The target was a rhodanese domain-containing protein from Naegleria.

Target sequence: MKIEFIEPEDLRYRIESNDQNFHIIDLRDYDYSVGYIRTPTEEQYHHITTEEFTTEVVKQLISENVLSSNSRVDFIFHCFYSQQRGPTAAMKMSNILKNLDDSNSDVESRIGVKVLRGGWGLWNTRFYNDEKVIVKLPDSEEEESTSDEDDDEY

Starting nanobody (VHH), numbered sequentially along the chain: QVQLVESGGGLVQAGGSLRLSCAASGSISFILSQGWYRQAPGKQRELVATIQFNGFKIYADSVKGRFTISRDNAKNTVYLQMNSLKPEDTAVYYCRHRIYSRGGAYDYWGQGTQVTVSS

All structures and outcomes below were computed, and the verdicts on binding describe the quality of a predicted interface that was never tested by experiment.

## Variant 1: F56W

The CDR2 substitution F56W gave a far better predicted binder than the starting design, which served as the first template. The phenylalanine had rested against target H46, Q60, L61 and E64. Tryptophan kept H46 and L61, exchanged Q60 for I48, and formed a hydrogen bond with E64. An indole offers both a broader ring and an NH donor, which probably suited a largely nonpolar patch bordered by a carboxylate. This variant became the template.

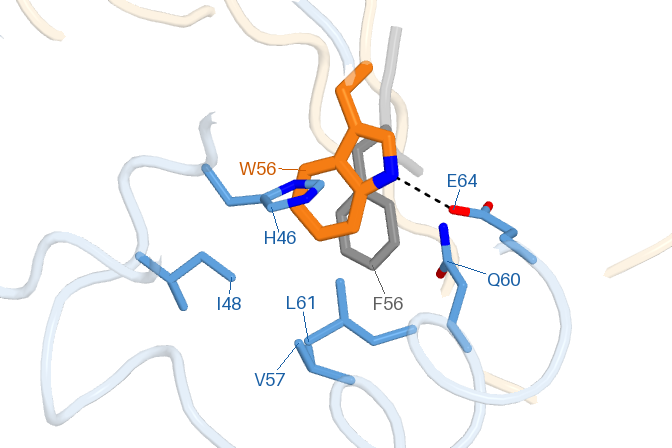
F56W is shown with the old side chain in gray, the new one in orange, and target H46, I48, V57, Q60, L61 and E64 in blue. These views use one predicted model apiece and draw its polar contacts as dashes; some don't hold up in repeat predictions, and the text doesn't count them.

## Variant 2: I58F

With I58F, also in CDR2, predicted binding stayed about level with the template. Isoleucine had contacted target V57, whereas phenylalanine spread along the same helix to E56 and Q60 as well. The wider coverage brought no clear benefit, and the template was kept.

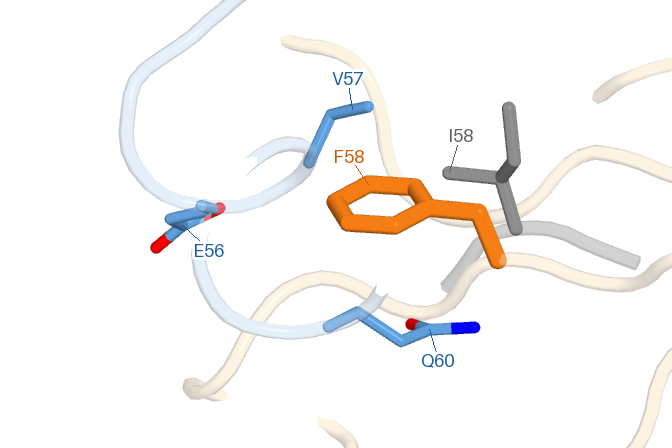
I58F is shown beside target E56, V57 and Q60.

## Variant 3: I28E, R98V, G103M, Y108M

Combining I28E in CDR1 with R98V, G103M and Y108M in CDR3 produced a far poorer predicted binder. The nanobody could not be placed reliably on the target, so its new contacts were unknown. In the template, binder R98 formed a salt bridge with target E52, binder G103 grazed target Y30, and the other two positions made no consistent contact. Losing the salt bridge was a plausible cause, although no substitution was isolated. None was retained.

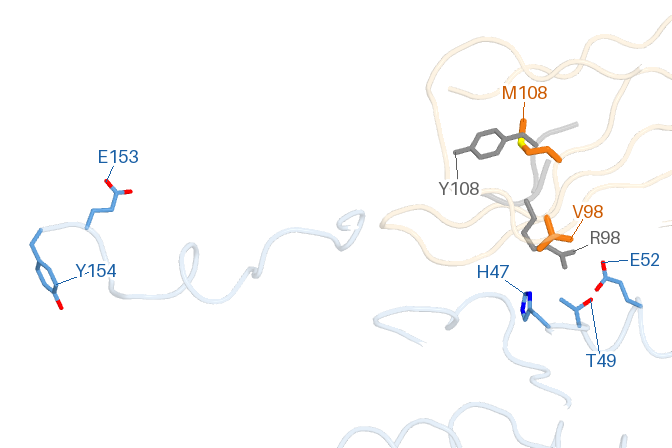
R98V and Y108M are shown with target H47, T49, E52, E153 and Y154.

## Variant 4: Q52R, W56F, S101R, A105G

The variant carrying Q52R and W56F in CDR2 and S101R and A105G in CDR3 was a far poorer predicted binder, and it was discarded. No dependable model of its complex emerged. Previously, binder Q52 had hydrogen-bonded to the backbone of target H47, W56 to target E64, and A105 had leaned on target Y32, while S101 had no regular partner. Reversing the favorable tryptophan substitution probably contributed, but its share could not be separated from the others.

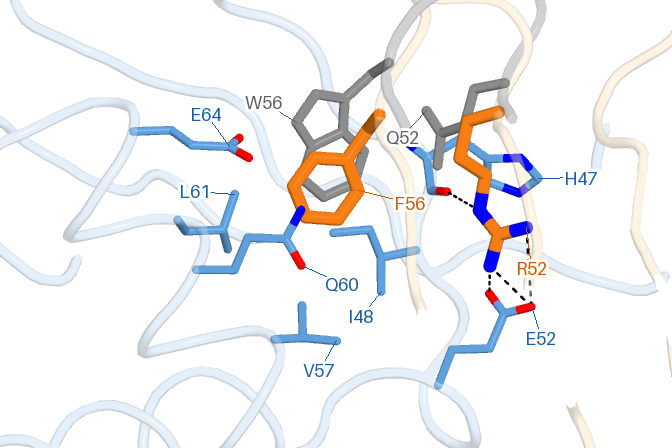
W56F and Q52R are shown among target H47, I48, E52, L61 and E64.

## Variant 5: S101R

On its own, S101R in CDR3 made neither a better nor a poorer predicted binder. The serine had no lasting contact, and the arginine only brushed target S140 and E141. Nearby, binder Y100 gained packing against target V34, and binder G104 formed a main-chain hydrogen bond with target Y32. A positive charge near the target's acidic tail apparently added little without a firm pairing. The template was unchanged.

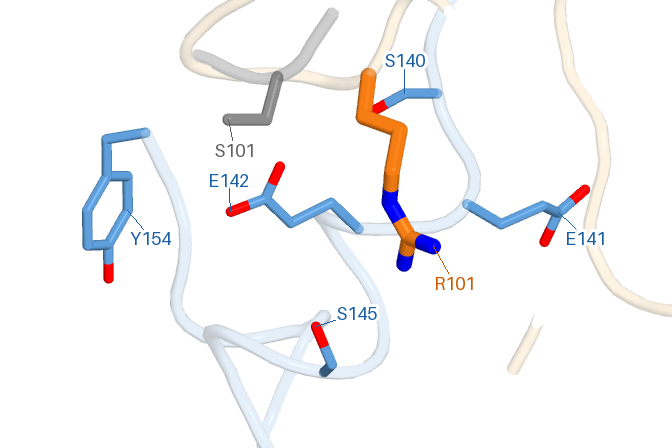
S101R is shown with target S140, E141, E142, S145 and Y154.

## Variant 6: R96F

A far poorer predicted binder resulted from R96F at the base of CDR3. The arginine had formed a salt bridge with target E52, and with phenylalanine in its place no reliable binding orientation was found. This single substitution showed that the position mattered, most likely through charge pairing, although a poor fit of the rigid ring may have added to the loss. The template kept R96.

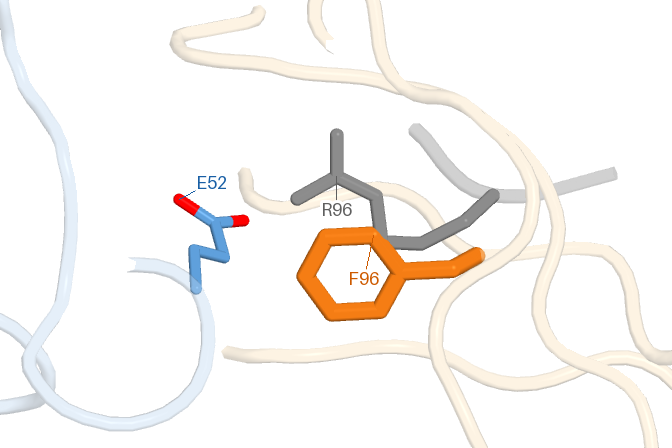
R96F is shown next to target E52.

## Variant 7: S29A, I58F, G103D, G104R

Together, S29A in CDR1, I58F in CDR2, and G103D and G104R in CDR3 yielded a better predicted binder. Binder A29 touched target D139 where serine had no stable contact, and F58 added target E56 to the existing contact with V57.

The larger change in contacts was in CDR3, whose two glycines had only skimmed the target around Y30 and Y32. Binder D103 now lay against target S33, S140 and E141 and hydrogen-bonded to the backbone of V34 and E141. Binder R104 and A105 formed backbone-to-backbone hydrogen bonds with target Y32 and Y30, respectively. Replacing flexible glycines may have steadied CDR3 against this target loop. I58F alone had been neutral, but the gain could not be assigned to any one substitution. All four entered the template.

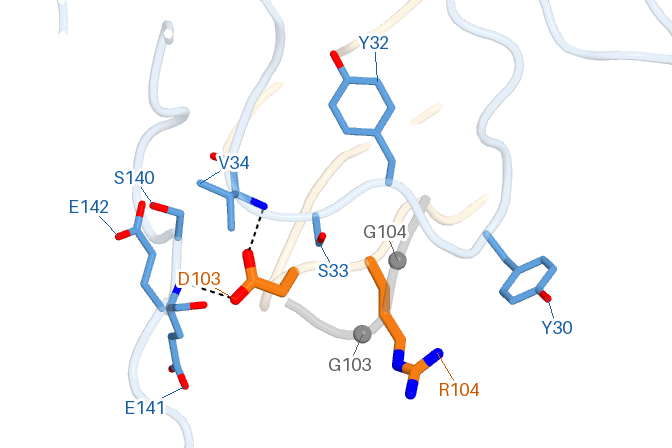
G103D and G104R are shown with the old binder laid onto the new pose, near target Y30, Y32, S33, V34, S140 and E141.

## Variant 8: A105H

The CDR3 substitution A105H made the nanobody a far poorer predicted binder. Alanine had paired its backbone with that of target Y30. Histidine instead pressed against target D29 and Y30 and hydrogen-bonded to the D29 backbone, while neighboring binder R104 lost its main-chain bond to target Y32. The larger side chain appeared to pull the two loops out of register, at a cost that its own contacts did not repay. The template retained A105.

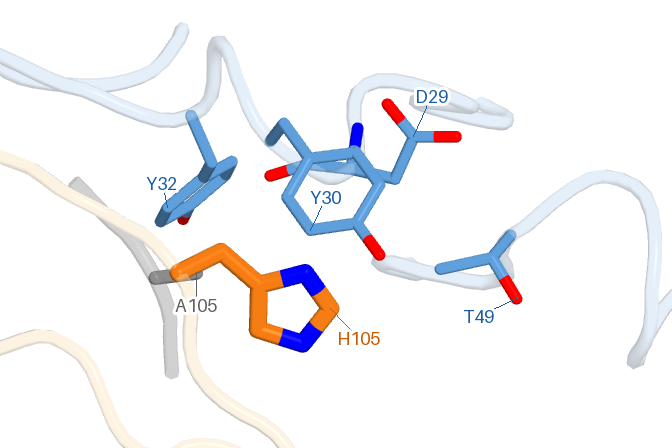
A105H is shown with target D29, Y30, Y32 and T49.

## Variant 9: L32M, F53R, R96A, Y100S

Introducing L32M in CDR1, F53R in CDR2, and R96A and Y100S in CDR3 gave a far poorer predicted binder. Binder M32 still met target Y32, but R53 gave up the packing on target Y36 and Y45, and A96 could not bridge to target E52. Binder S100 kept target Y32 and L137 while losing S33 and the hydrogen bond to the V34 backbone.

The nanobody also shifted, gaining contacts with target E42, H47 and Q60 as binder D103 and R104 lost their bonds to the target's Y32–V34 stretch. Removal of R96 was a likely contributor, given variant 6, but several parts of the interface had changed at once. The template stood.

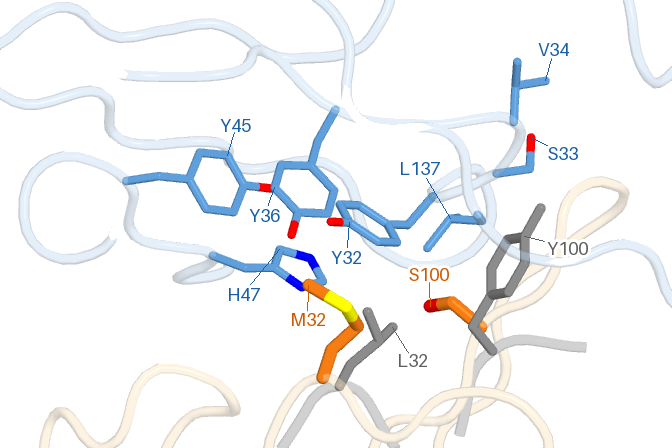
Y100S and L32M are shown with target Y32, S33, V34, Y36, Y45, H47 and L137.

## Variant 10: W56F

Reverting the CDR2 tryptophan alone, W56F, left a far poorer predicted binder. Phenylalanine held on to target H46 and L61 but lost I48 and the hydrogen bond to E64. This mirrored variant 1 in a different background and supported a role for the indole's reach, its NH group, or both. W56 stayed in the template.

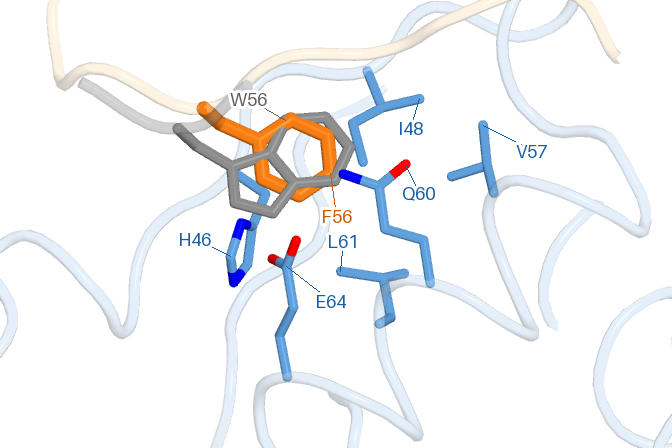
W56F is shown against target H46, I48, V57, Q60, L61 and E64.

## Variant 11: F53M

F53M in CDR2 produced a better predicted binder. Methionine contacted the same target residues as phenylalanine, Y36 and Y45. The differences lay nearby, where binder N54 gained packing on target E42 and binder W56 on target Q60. The slimmer, more flexible side chain may have preserved the hydrophobic contact while letting CDR2 settle closer. This variant became the template.

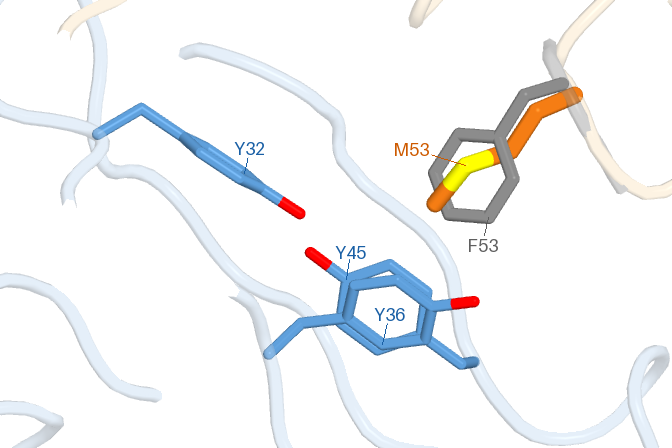
F53M is shown with target Y32, Y36 and Y45.

## Variant 12: G26K, S27Q, F58L, Y100F

With G26K and S27Q in CDR1, F58L in CDR2 and Y100F in CDR3, the nanobody was a far poorer predicted binder. Binder K26 scarcely reached target D150, Q27 found no stable partner, and L58 kept target V57 but not E56. Binder F100 preserved the tyrosine's packing but, lacking a hydroxyl, lost the hydrogen bond to the backbone of target V34.

Elsewhere, binder R96 gained a salt bridge with target E51, while CDR2 lost its hydrogen bond to target H47 and its packing on E42 and H46. The missing hydroxyl and the loosened CDR2 were both plausible causes. No substitution was carried forward.

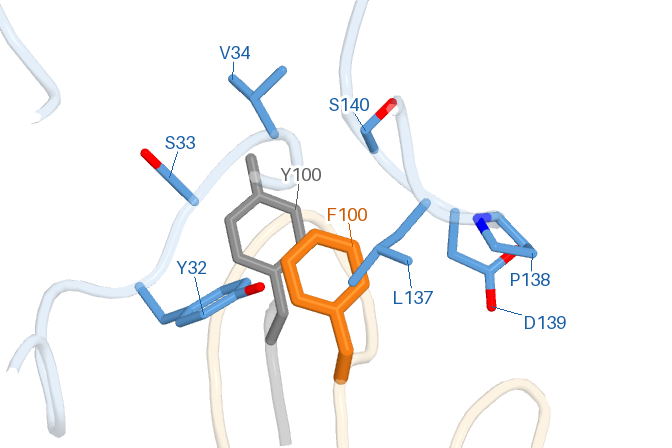
Y100F is shown with target Y32, S33, V34, L137 and P138.

## Variant 13: I28H, Q52R, N54L, A105W

The set of I28H in CDR1, Q52R and N54L in CDR2, and A105W in CDR3 gave a far poorer predicted binder and was not adopted. Binder position 28 remained without a regular contact. Binder R52 traded the hydrogen bond to the target H47 backbone for a salt bridge with target E52. Binder L54 rested on target Y36, E42 and Y45 but lost the asparagine's bonds to the E42 and Y45 backbone.

Binder W105, like histidine before it, engaged target D29, and the CDR3 hydrogen bonds to target Y30, Y32 and V34 disappeared. The pattern suggested that the new contacts could not replace the original bonds to the target backbone.

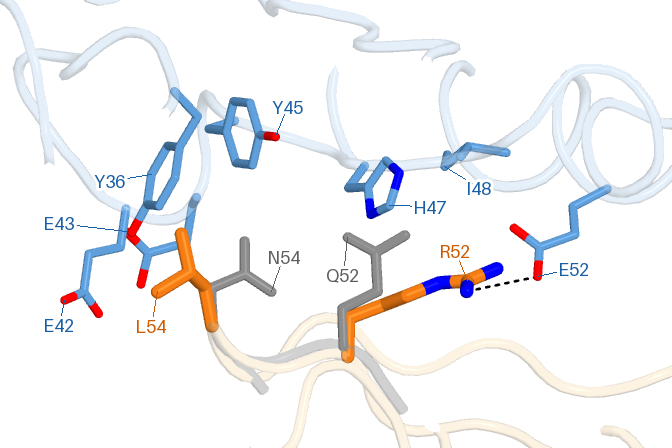
N54L and Q52R are shown with target Y36, E42, Y45, H47 and E52.

## Variant 14: F58I, R98L, S101A, A105G

A poorer predicted binder came from F58I in CDR2 combined with R98L, S101A and A105G in CDR3. Binder I58 contacted only target V57, and L98 touched target D29 in place of the salt bridge with E52. Binder A101 had no steady partner, while G105 paired its backbone with both target Y30 and Y32.

Binder L32 gained a contact with target H47, and binder S33 and L47 with target E52, but CDR2 lost contacts with target E42 and H46. The new partners for E52 may have partly offset the missing arginine, although individual effects were unresolved. The template was kept.

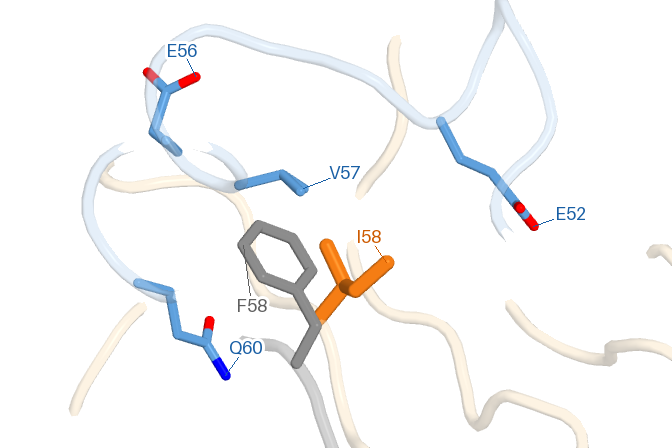
F58I is shown beside target E52, E56, V57 and Q60.

## Variant 15: S101R

Repeated on the current template, S101R in CDR3 gave a comparable predicted binder. Where serine had no consistent contact, arginine made only glancing ones with target D139 and S140. Binder Y100 gained target P138, and binder D103 formed a backbone hydrogen bond to target D139, although their negative charges also came close. These effects were presumably small or offsetting, and the substitution was not kept.

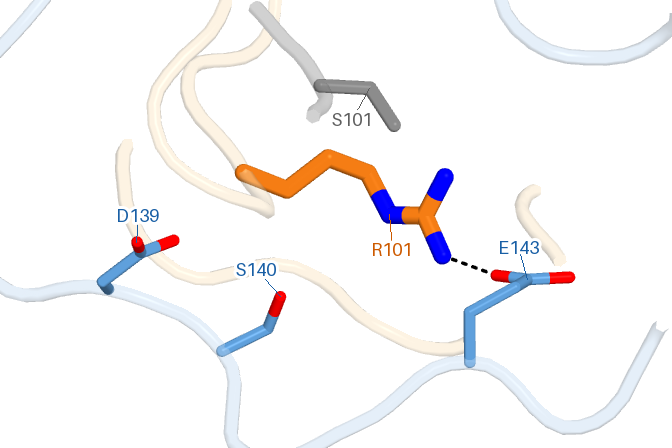
S101R is shown near target D139, S140 and E143.

## Variant 16: Y100I

The single CDR3 substitution Y100I resulted in a poorer predicted binder. Isoleucine still touched target Y32 and L137 but lost S33 and V34, including the hydrogen bond to the V34 backbone. Binder D103 also let go of S33 and V34, and binder N54 lost its packing on target E42. The tyrosine thus seemed to support neighboring contacts in a way that a shorter aliphatic side chain could not. Y100 remained in the template.

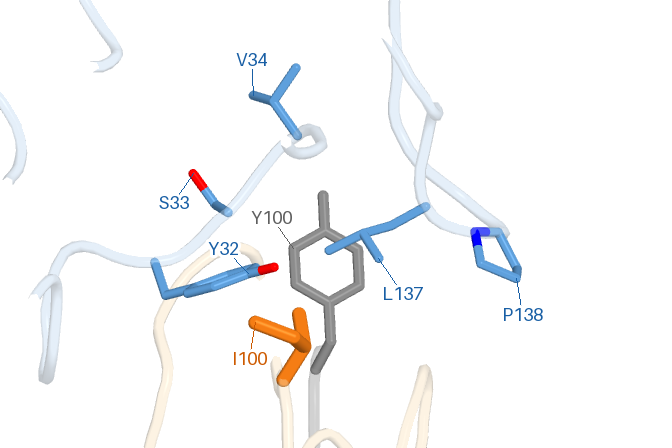
Y100I is shown with target Y32, S33, V34, L137 and P138.

## Variant 17: S27Y

Predicted binding was essentially unchanged by S27Y in CDR1. Serine had no stable contact, whereas tyrosine lay against target D139 and hydrogen-bonded to it. Binder D103 also moved against the similarly charged target E141. Repulsion may have cancelled the gain, or contacts with this probably flexible tail may have counted for little. The template was retained.

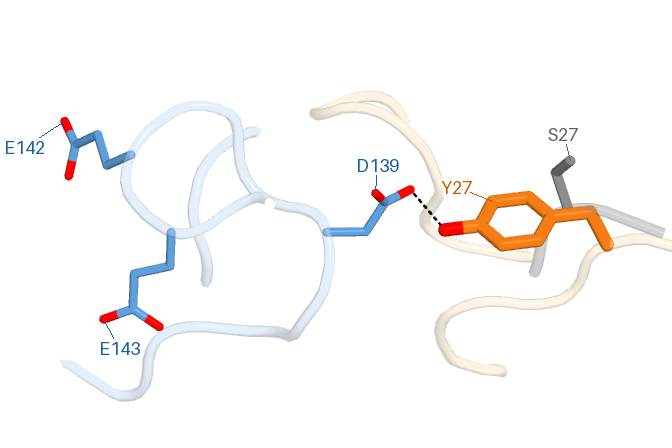
S27Y is shown with target D139, E142 and E143.

## The final design and what the predictions favored

The best design overall was variant 11, a far better predicted binder than the starting nanobody, with a confidently modelled interface. It carried S29A, F53M, F56W, I58F, G103D and G104R.

Final sequence: QVQLVESGGGLVQAGGSLRLSCAASGSIAFILSQGWYRQAPGKQRELVATIQMNGWKFYADSVKGRFTISRDNAKNTVYLQMNSLKPEDTAVYYCRHRIYSRDRAYDYWGQGTQVTVSS

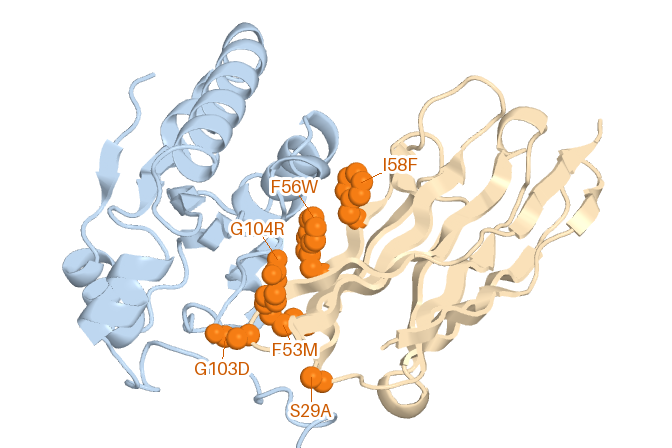
The whole final complex is shown with the target in pale blue, the binder in pale orange, and the side chains that differ from the start as orange spheres.

In CDR2, the predictions most clearly favored tryptophan at binder position 56, covering target H46, I48, Q60 and L61 and donating a hydrogen bond to E64. At position 53, flexible, hydrophobic methionine was preferred to phenylalanine against target Y36 and Y45. The amides of binder Q52 and N54 bonded to the target backbone and appeared worth keeping, although they were replaced only in combinations.

In CDR3, the predictions favored arginines at 96 and 98 facing target E52, with the more direct evidence for R96. Position 100 was best served by tyrosine, whose ring met target Y32 and L137 and whose hydroxyl appeared to bond to the V34 backbone. Binder D103, R104 and a small residue at 105 supported hydrogen bonding along the target's Y30–V34 loop.

Extra contacts with the acidic tail from binder positions 27 and 101 brought no clear predicted benefit. The predictions argued against bulky side chains at 105, removal of W56, Y100 or the arginines paired with target E52, and substitutions that exchanged established hydrogen bonds to the target backbone for additional packing.